Side-chain requirements of a minibinder for an archaeal helix-turn-helix protein

The target is a helix-turn-helix type 11 domain-containing protein from Methanosarcinales, and the sequence studied may represent one domain of it: MEFFGTKNPVLKALDFLIDNEAYDHSKSDIARGAGISRTTLYNVWNVIEGNGVVVATRDVGRARMYKLNKKNPIVKKFMELDDVISDHCAPRAENEMPITVVR

The starting design is a helical minibinder of 81 residues: SNPPPSPGDFFPFLKKVLDKYPDKIIYITIKLVREIKKGGTENALAIAKKLAAEIAPDDEDDAELLREITLFLLQRRLRRQ

Backbone model:
């Protein structure tokens, strides 16, 4: 159902990287995880890397691995907005599930 | 094959819109989440288009990117439990 999301390949790649920020990934892993072709990712890779959205971490054989750059101002802004929205939409579970009830 | 023209302005443009409308982005996205909870998927898309155009009435490029940003954030919210 395509109306529930962006079709922009740069935003699709960012979406995957944010959801998987704990790990590094090859370009092929990013394309697969973002749901775009490798050709599509390669066409926009210079924009993604050139704006500091990812950082290279290591080489594994012939593959260079990349990770989300959480210090990047655009990345920080997206994660901040995502957090604020989650807080506004979160159920009040913390107030409704007191820890002392565990027994 | 020759890649399409680089979207070399995309990230600077994205940063500009994120800096210019942060509270509006939050407001629209929360409103969209609430519409989806009421079963209004088609209403949510119409609301995103209408509100983005109202926020940036003289800048169609800003309005389009606002719409893309809010749909991006909405998608992420709907995926989480």
């Amino acid at each position: 159902m395509e109306f529930f999301g962006t079709k922009n390949p740069v935003l699709k790649a960012l979406d995957f990287l944010i959801d998987n920020e704990a790990y590094d990934h090859s370009k092929s892993d990013i394309a697969r995880g973002a749901g775009i072709s490798r050709t599509t990712l390669y066409n926009v890779w210079n924009v993604i890397e050139g704006n500091g959205v990812v950082v290279a971490t290591r080489d594994v054989g012939r593959a260079r691995m990349y990770k989300l750059n959480k210090k990047n101002p655009i990345v920080k802004k997206f994660m901040e907005l995502d957090d604020v929205i989650s807080d506004h939409c979160a159920p009040r579970a913390e107030n409704e599930m007191p820890i002392t009830v565990v027994r | 094959s020759n890649p399409p023209p680089s979207p070399g302005d995309f990230f600077p443009f994205l940063k500009k819109v994120l800096d210019k409308y942060p509270d509006k982005i939050i407001y629209i996205t929360i409103k969209l989440v609430r519409e989806i909870k009421k079963g209004g998927t088609e209403n949510a898309l119409a609301i995103a288009k209408k509100l983005a155009a109202e926020i940036a009435p003289d800048d169609e490029d800003d309005a389009e990117l606002l719409r893309e940003i809010t749909l991006f954030l909405l998608q992420r919210r709907l995926r989480r439990q």

The site is a largely hydrophobic surface that includes the target's Val10, Leu11, Ile74, Phe78, Leu81 and Ile85, bordered by acidic Asp15, Asp19 and Asp82 and by an N-terminal loop carrying Phe3 and Phe4. The binder covers it mainly with its first and third helices. All structures and mutational effects described here are inferred by computation, and none is measured.

The first round introduces L73V, and the variant's predicted affinity for the target decreases. Leu73, in the binder's third helix, lies against the target's Leu81, Asp82 and Ile85, whereas valine reaches only Ile85. Valine is shorter and less suited to a helix, and either property could contribute. The starting design is retained.

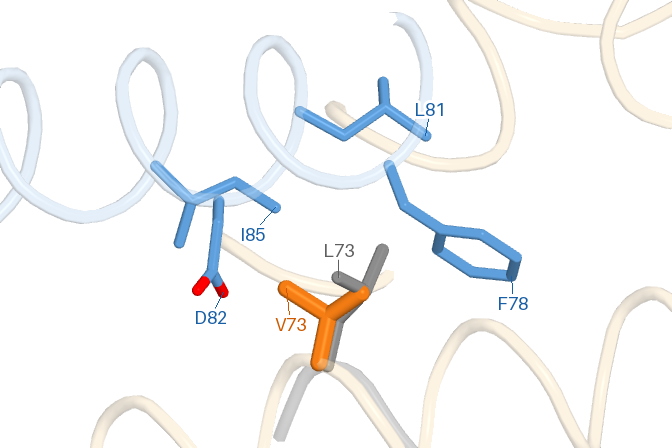
L73V beside the target's Phe78, Leu81, Asp82 and Ile85, with the old side chain in gray, the new one in orange and target residues in blue. Here and below, any dashes link polar atoms that lie close in one sampled model; the text counts only contacts that most of the models share.

With I36N/L45Y, the binder is predicted to bind about as well as before. Asparagine in the first helix gives up the contact Ile36 makes with the target's Phe4, while tyrosine in the second helix meets the target's Phe3 just as leucine does. The Phe4 contact may be worth little, and neither mutation is kept.

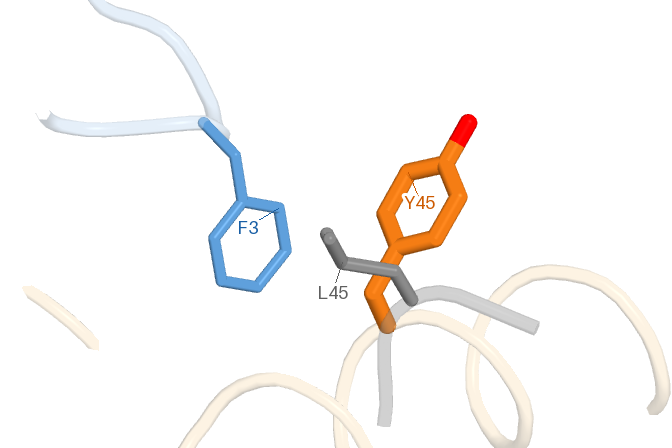
L45Y with the target's Phe3.

For the F72M variant, we would expect binding to be far stronger than that of the starting design. Methionine, in the third helix, preserves the phenylalanine's contacts with the target's Thr6, Leu11, Asp15 and Phe78 and also reaches its Leu14. Nearby, the binder's Ile69 meets the target's Phe78, and the binder's Glu68 hydrogen bonds to the target backbone at Lys7. A flexible hydrophobic chain probably fits this recess better than a rigid ring, allowing its neighbours to settle. This becomes the best design so far.

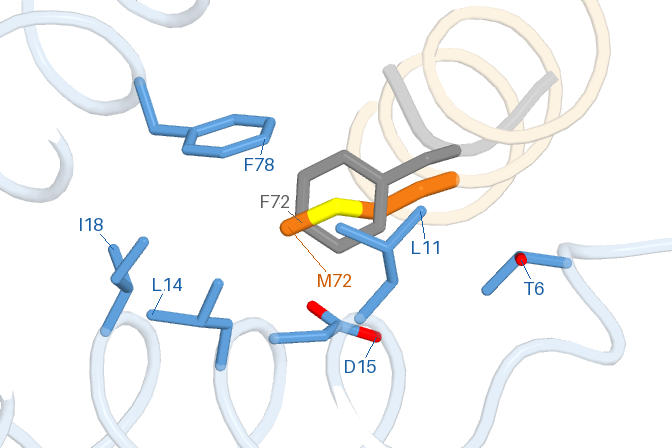
F72M among the target's Thr6, Leu11, Leu14, Asp15, Ile18 and Phe78.

The F10V/I25Q variant's computed affinity falls sharply. In the first helix, Phe10 rests on the target's Asn8 and Val10, and the smaller valine meets Val10 and Leu11 instead. Glutamine only grazes the target's Leu81, which Ile25 covers. Both mutations remove hydrophobic surface, a plausible cause, but their shares cannot be separated. The pair is discarded.

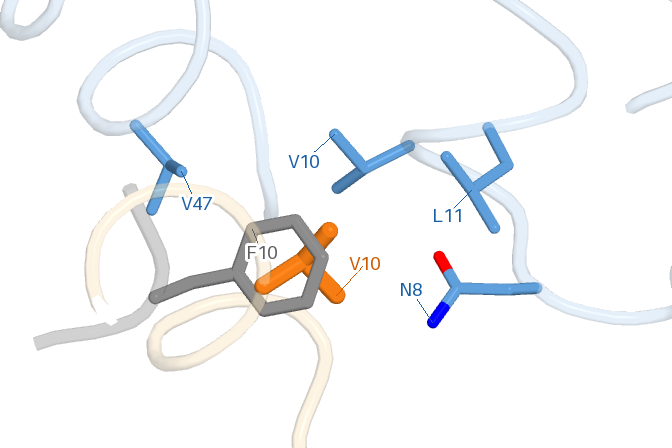
F10V near the target's Asn8, Val10, Leu11 and Val47.

As for P7N/R77Q, the modelled binder ends up binding better. Proline and asparagine, early in the first helix, both make only glancing contact near the target's Val47. Glutamine in the third helix keeps the arginine's packing against the target's Ile85 and Ser86 and adds hydrogen bonds to Asp82 and Ser86, while the binder's Arg80 also bonds to Ser86. This polar network may help, although neither mutation is tested alone. Both join F72M in the best design so far.

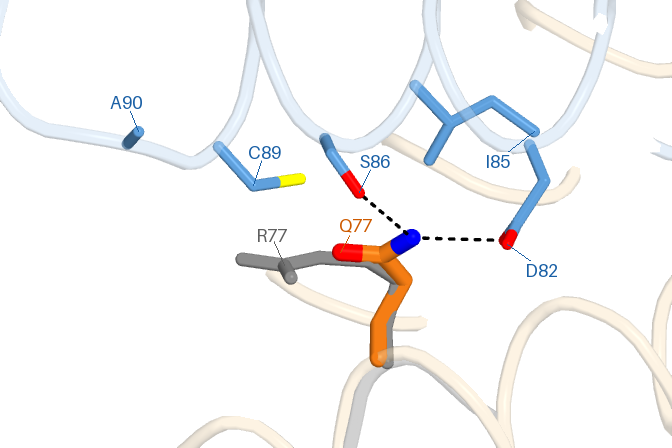
R77Q beside the target's Asp82, Ile85, Ser86, Cys89 and Ala90.

With L45E, binding is expected to be on par with the best design so far. Leu45 now has no stable contact with the target, and glutamate forms a salt bridge to the target's Lys7. A peripheral ion pair competes with water, which may explain why it brings no gain. Leucine stays.

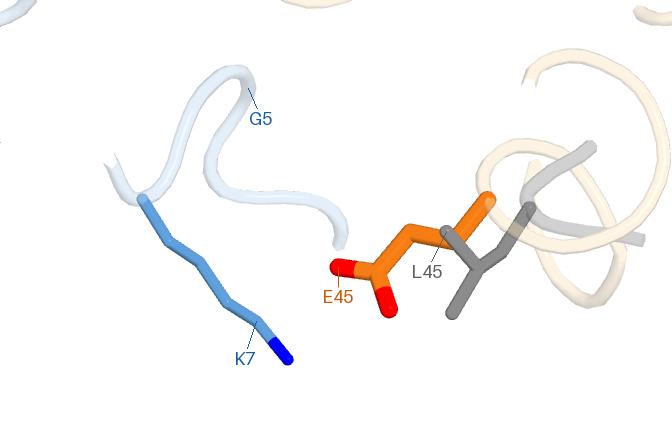
L45E with the target's Gly5 and Lys7.

The F11A/R80K variant's predicted affinity is maintained. Phe11, in the first helix, spans the target's Val10, Val47, Asn51, Val53 and Ile74, of which alanine keeps only Asn51. Lysine in the third helix reproduces the arginine's salt bridge to the target's Asp82 and hydrogen bond to Ser86. The contacts do not explain why losing so much packing is tolerated. Neither mutation is adopted.

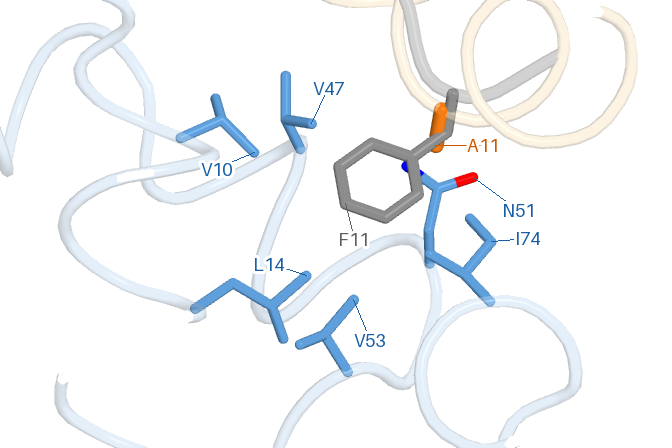
F11A facing the target's Val10, Leu14, Val47, Asn51, Val53 and Ile74.

K15L/A44V leaves the binder, in the prediction, binding about as well as before. Leucine in the first helix lies on the target's Ile74, as the aliphatic part of lysine does, and valine in the second helix reaches the target's Phe4, which alanine does not. The added hydrophobic surface yields no evident benefit and is not retained.

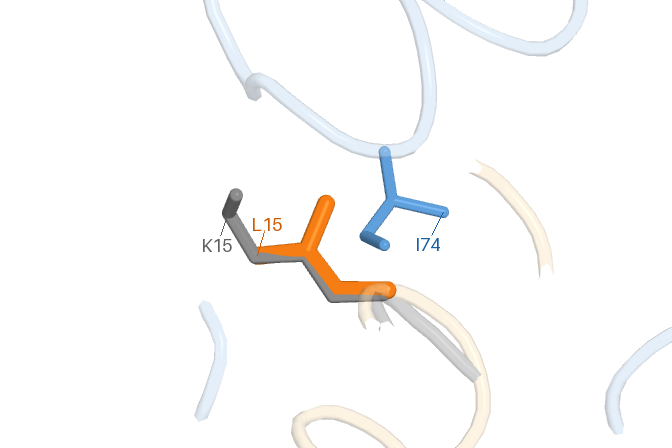
K15L against the target's Ile74.

For L18H, we would expect much weaker binding than for the best design so far. Leu18, in the first helix, contacts the target's Lys77 and Phe78, but histidine loses Phe78 and the binder shifts on the target. Hydrogen bonds from the binder's Gln77 to the target's Asp82 and from its Arg80 to the target's Ser86 also disappear. A polar ring seems poorly suited to this hydrophobic patch, and leucine is kept.

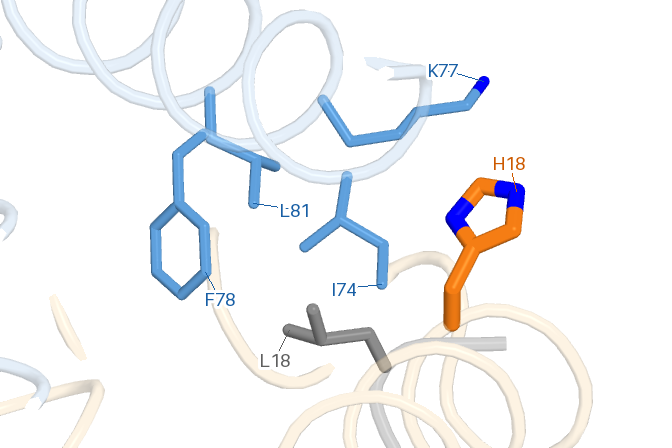
L18H beside the target's Ile74, Lys77, Phe78 and Leu81.

The A44V/L45E variant's computed affinity is essentially unchanged. Neither original residue holds a steady target contact, whereas valine now meets the target's Phe3 and glutamate its Phe4, without the earlier salt bridge. These changing partners suggest a loose association between the second helix and the target's loop. The pair is set aside.

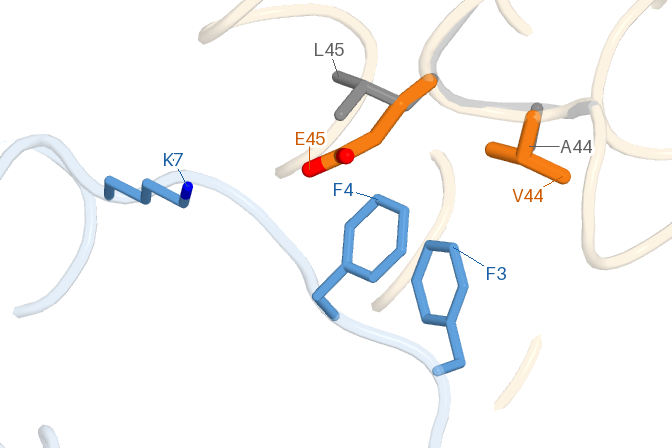
A44V/L45E near the target's Phe3, Phe4 and Lys7.

As for I26Y, the binder is predicted to bind worse. Ile26, in the first helix, sits against the target's Leu81, Val84 and Ile85. Tyrosine keeps the last two and hydrogen bonds to the target's His88, but leaves Leu81, and the binder's Gln77 and Arg80 lose their bonds to the target's Ser86. The bulky ring may fit less well despite its new bond, so isoleucine remains.

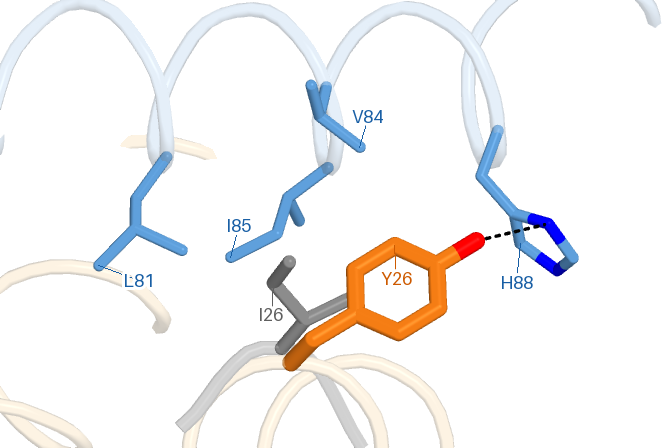
I26Y with the target's Leu81, Val84, Ile85 and His88.

For T41A/R80K, expected binding matches that of the best design so far. Neither threonine nor alanine at position 41, in the second helix, steadily touches the target. Lysine keeps the hydrogen bond to the target's Ser86 but here lacks the salt bridge to Asp82, suggesting that this bridge is dispensable. The variant is not carried forward.

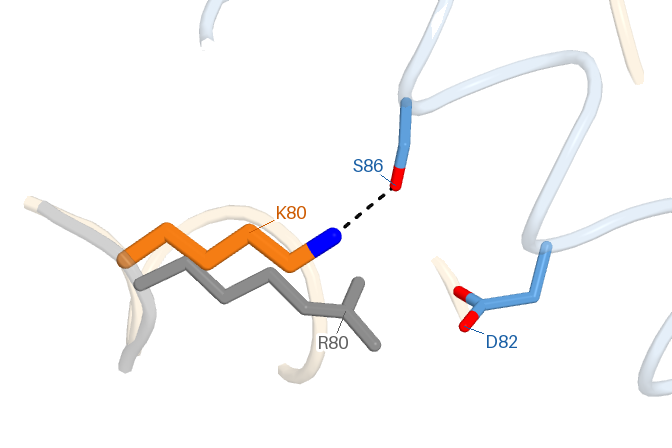
R80K beside the target's Asp82 and Ser86.

The K37R/Q77T variant's predicted affinity holds steady. Lys37, in the first helix, only brushes the target's Cys89, whereas arginine rests on it and bonds to its backbone. Threonine contacts the target's Ile85 and Cys89 but forfeits the glutamine's hydrogen bonds to Asp82 and Ser86. The changes may offset each other, or both may be minor, and neither is kept.

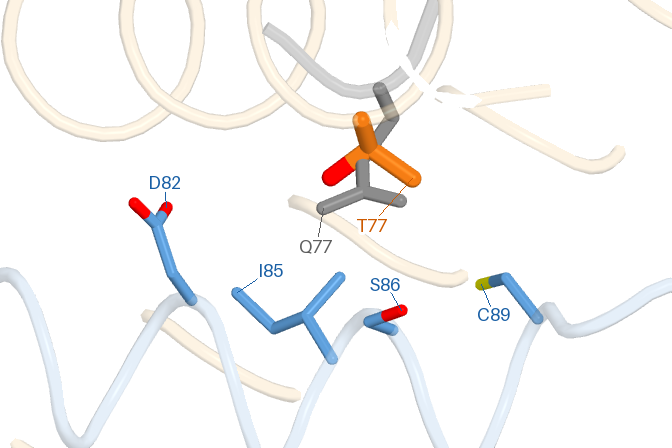
Q77T near the target's Asp82, Ile85, Ser86 and Cys89.

With F11A alone, the modelled binder again binds about as well as before. Alanine retains only the target's Asn51 from the phenylalanine's broad patch, and the hydrogen bonds from the binder's Gln77 and Arg80 to the target's Ser86 also lapse. Neither the ring nor those bonds appear essential, but with no gain, Phe11 stays.

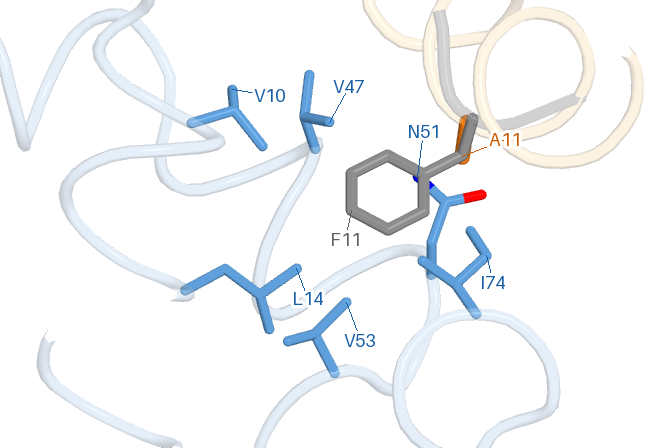
F11A opposite the target's Val10, Leu14, Val47, Asn51, Val53 and Ile74.

For N7Y/I26D, we would expect weaker binding than for the best design so far. Tyrosine exchanges the asparagine's slight contact with the target's Val47 for packing on Val44. Aspartate still meets the target's Val84 and Ile85 but, like tyrosine at position 26, loses Leu81. A charge against this hydrophobic surface is a likely cost, although N7Y may contribute. Both are discarded.

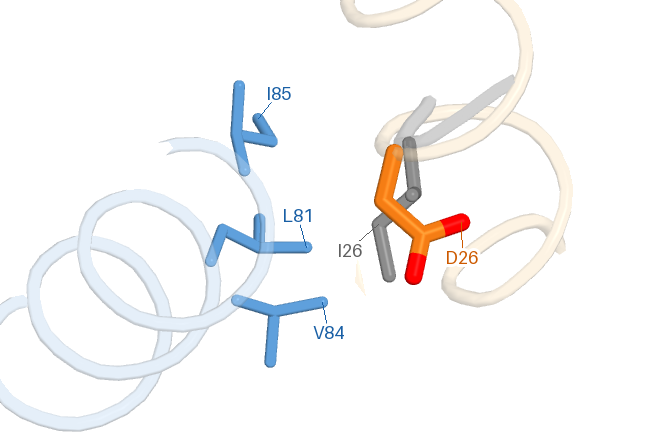
I26D facing the target's Leu81, Val84 and Ile85.

The P22W/I26Q variant's computed affinity is maintained. Pro22, in the first helix, scarcely reaches the target's Lys77 and Leu81, whereas tryptophan lies across both and Glu80. Glutamine keeps the target's Leu81 and Val84 but loses Ile85. An uncharged chain that still reaches Leu81 may be acceptable, or tryptophan may compensate for it. The pair is not adopted.

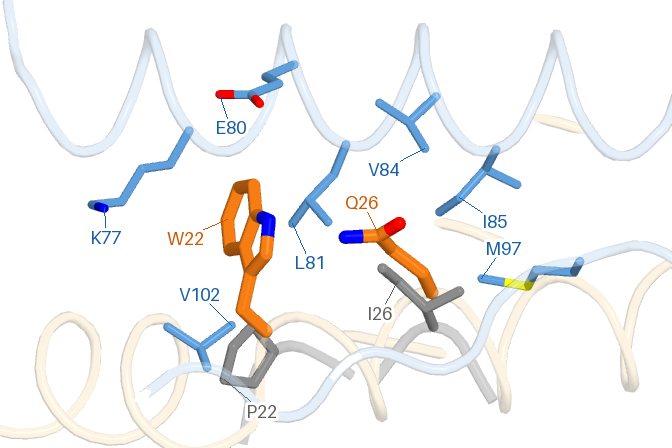
P22W/I26Q with the target's Lys77, Glu80, Leu81, Val84 and Ile85.

As for N7L/R80K, predicted binding ends up much as before. Leucine packs against the target's Val44 and Val47, where asparagine makes little contact, and lysine preserves the arginine's bonds to the target's Asp82 and Ser86. Extra packing at this edge seems to add little, and the design is left unchanged.

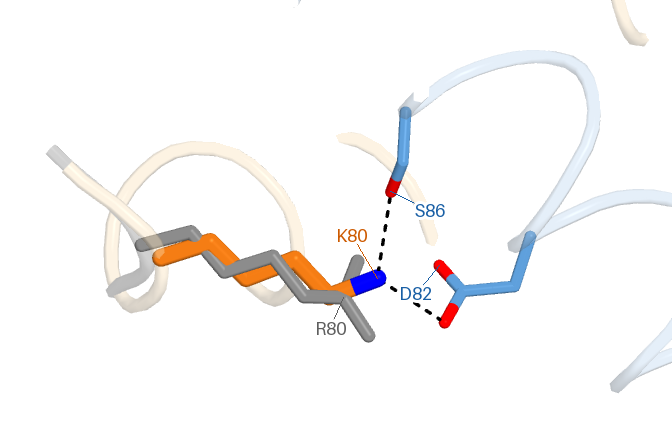
R80K with the target's Asp82 and Ser86.

For Q77I/R79N, binding is expected to be on par with the best design so far. Isoleucine retains the target's Ile85 without the glutamine's hydrogen bonds, and asparagine loses the salt bridges from Arg79, in the third helix, to the target's Asp15 and Asp19. The binder's Ile26 also loses its packing. The contacts do not account for this tolerance, though the binder's Arg76 still engages both aspartates. Neither mutation is kept.

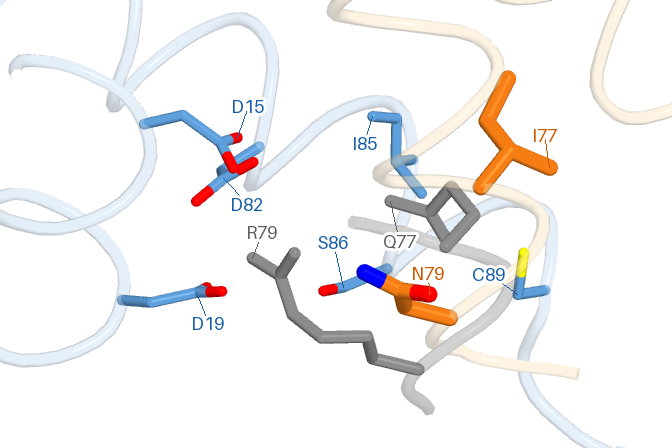
Q77I/R79N near the target's Asp15, Asp19, Asp82, Ile85, Ser86 and Cys89.

The best design overall carries P7N/F72M/R77Q, has a confidently modelled interface and is predicted to bind far better than the starting design: SNPPPSNGDFFPFLKKVLDKYPDKIIYITIKLVREIKKGGTENALAIAKKLAAEIAPDDEDDAELLREITLMLLQRQLRRQ

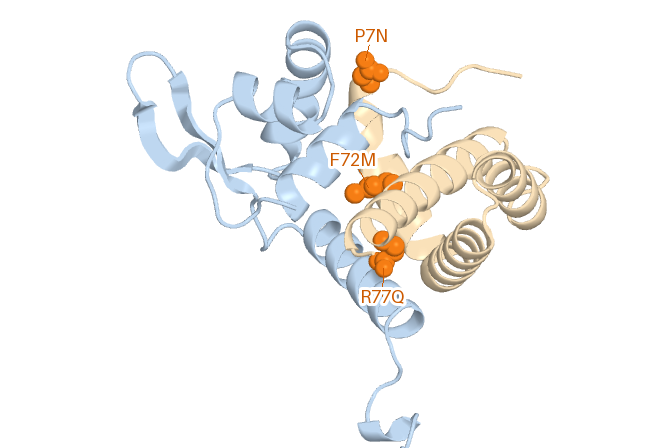
The final complex, with the target in pale blue, the binder in pale orange and side chains that differ from the start as orange spheres.

For this target, the predictions chiefly favor well-fitted hydrophobic side chains over Leu11, Leu14, Phe78, Leu81 and Ile85. On the binder, this means methionine rather than phenylalanine at 72, leucine rather than histidine at 18, leucine rather than valine at 73, and isoleucine rather than tyrosine or, probably, aspartate at 26. Phe10 and Ile25 are best preserved, since replacing them together is predicted to be very costly.

At the acidic border, the binder's Arg76 pairs with the target's Asp15, Asp19 and Asp82, although its importance is untested. Asn7 and Gln77 are favored as a pair, yet the glutamine's hydrogen bonds appear replaceable, and lysine can stand in for Arg80. Binder position 11 tolerates alanine, and added contacts with the target's N-terminal loop bring no predicted benefit. The changes to avoid are mainly those that shorten, enlarge or add polarity to the central hydrophobic side chains at the expense of their contact with the target's Phe78 and Leu81.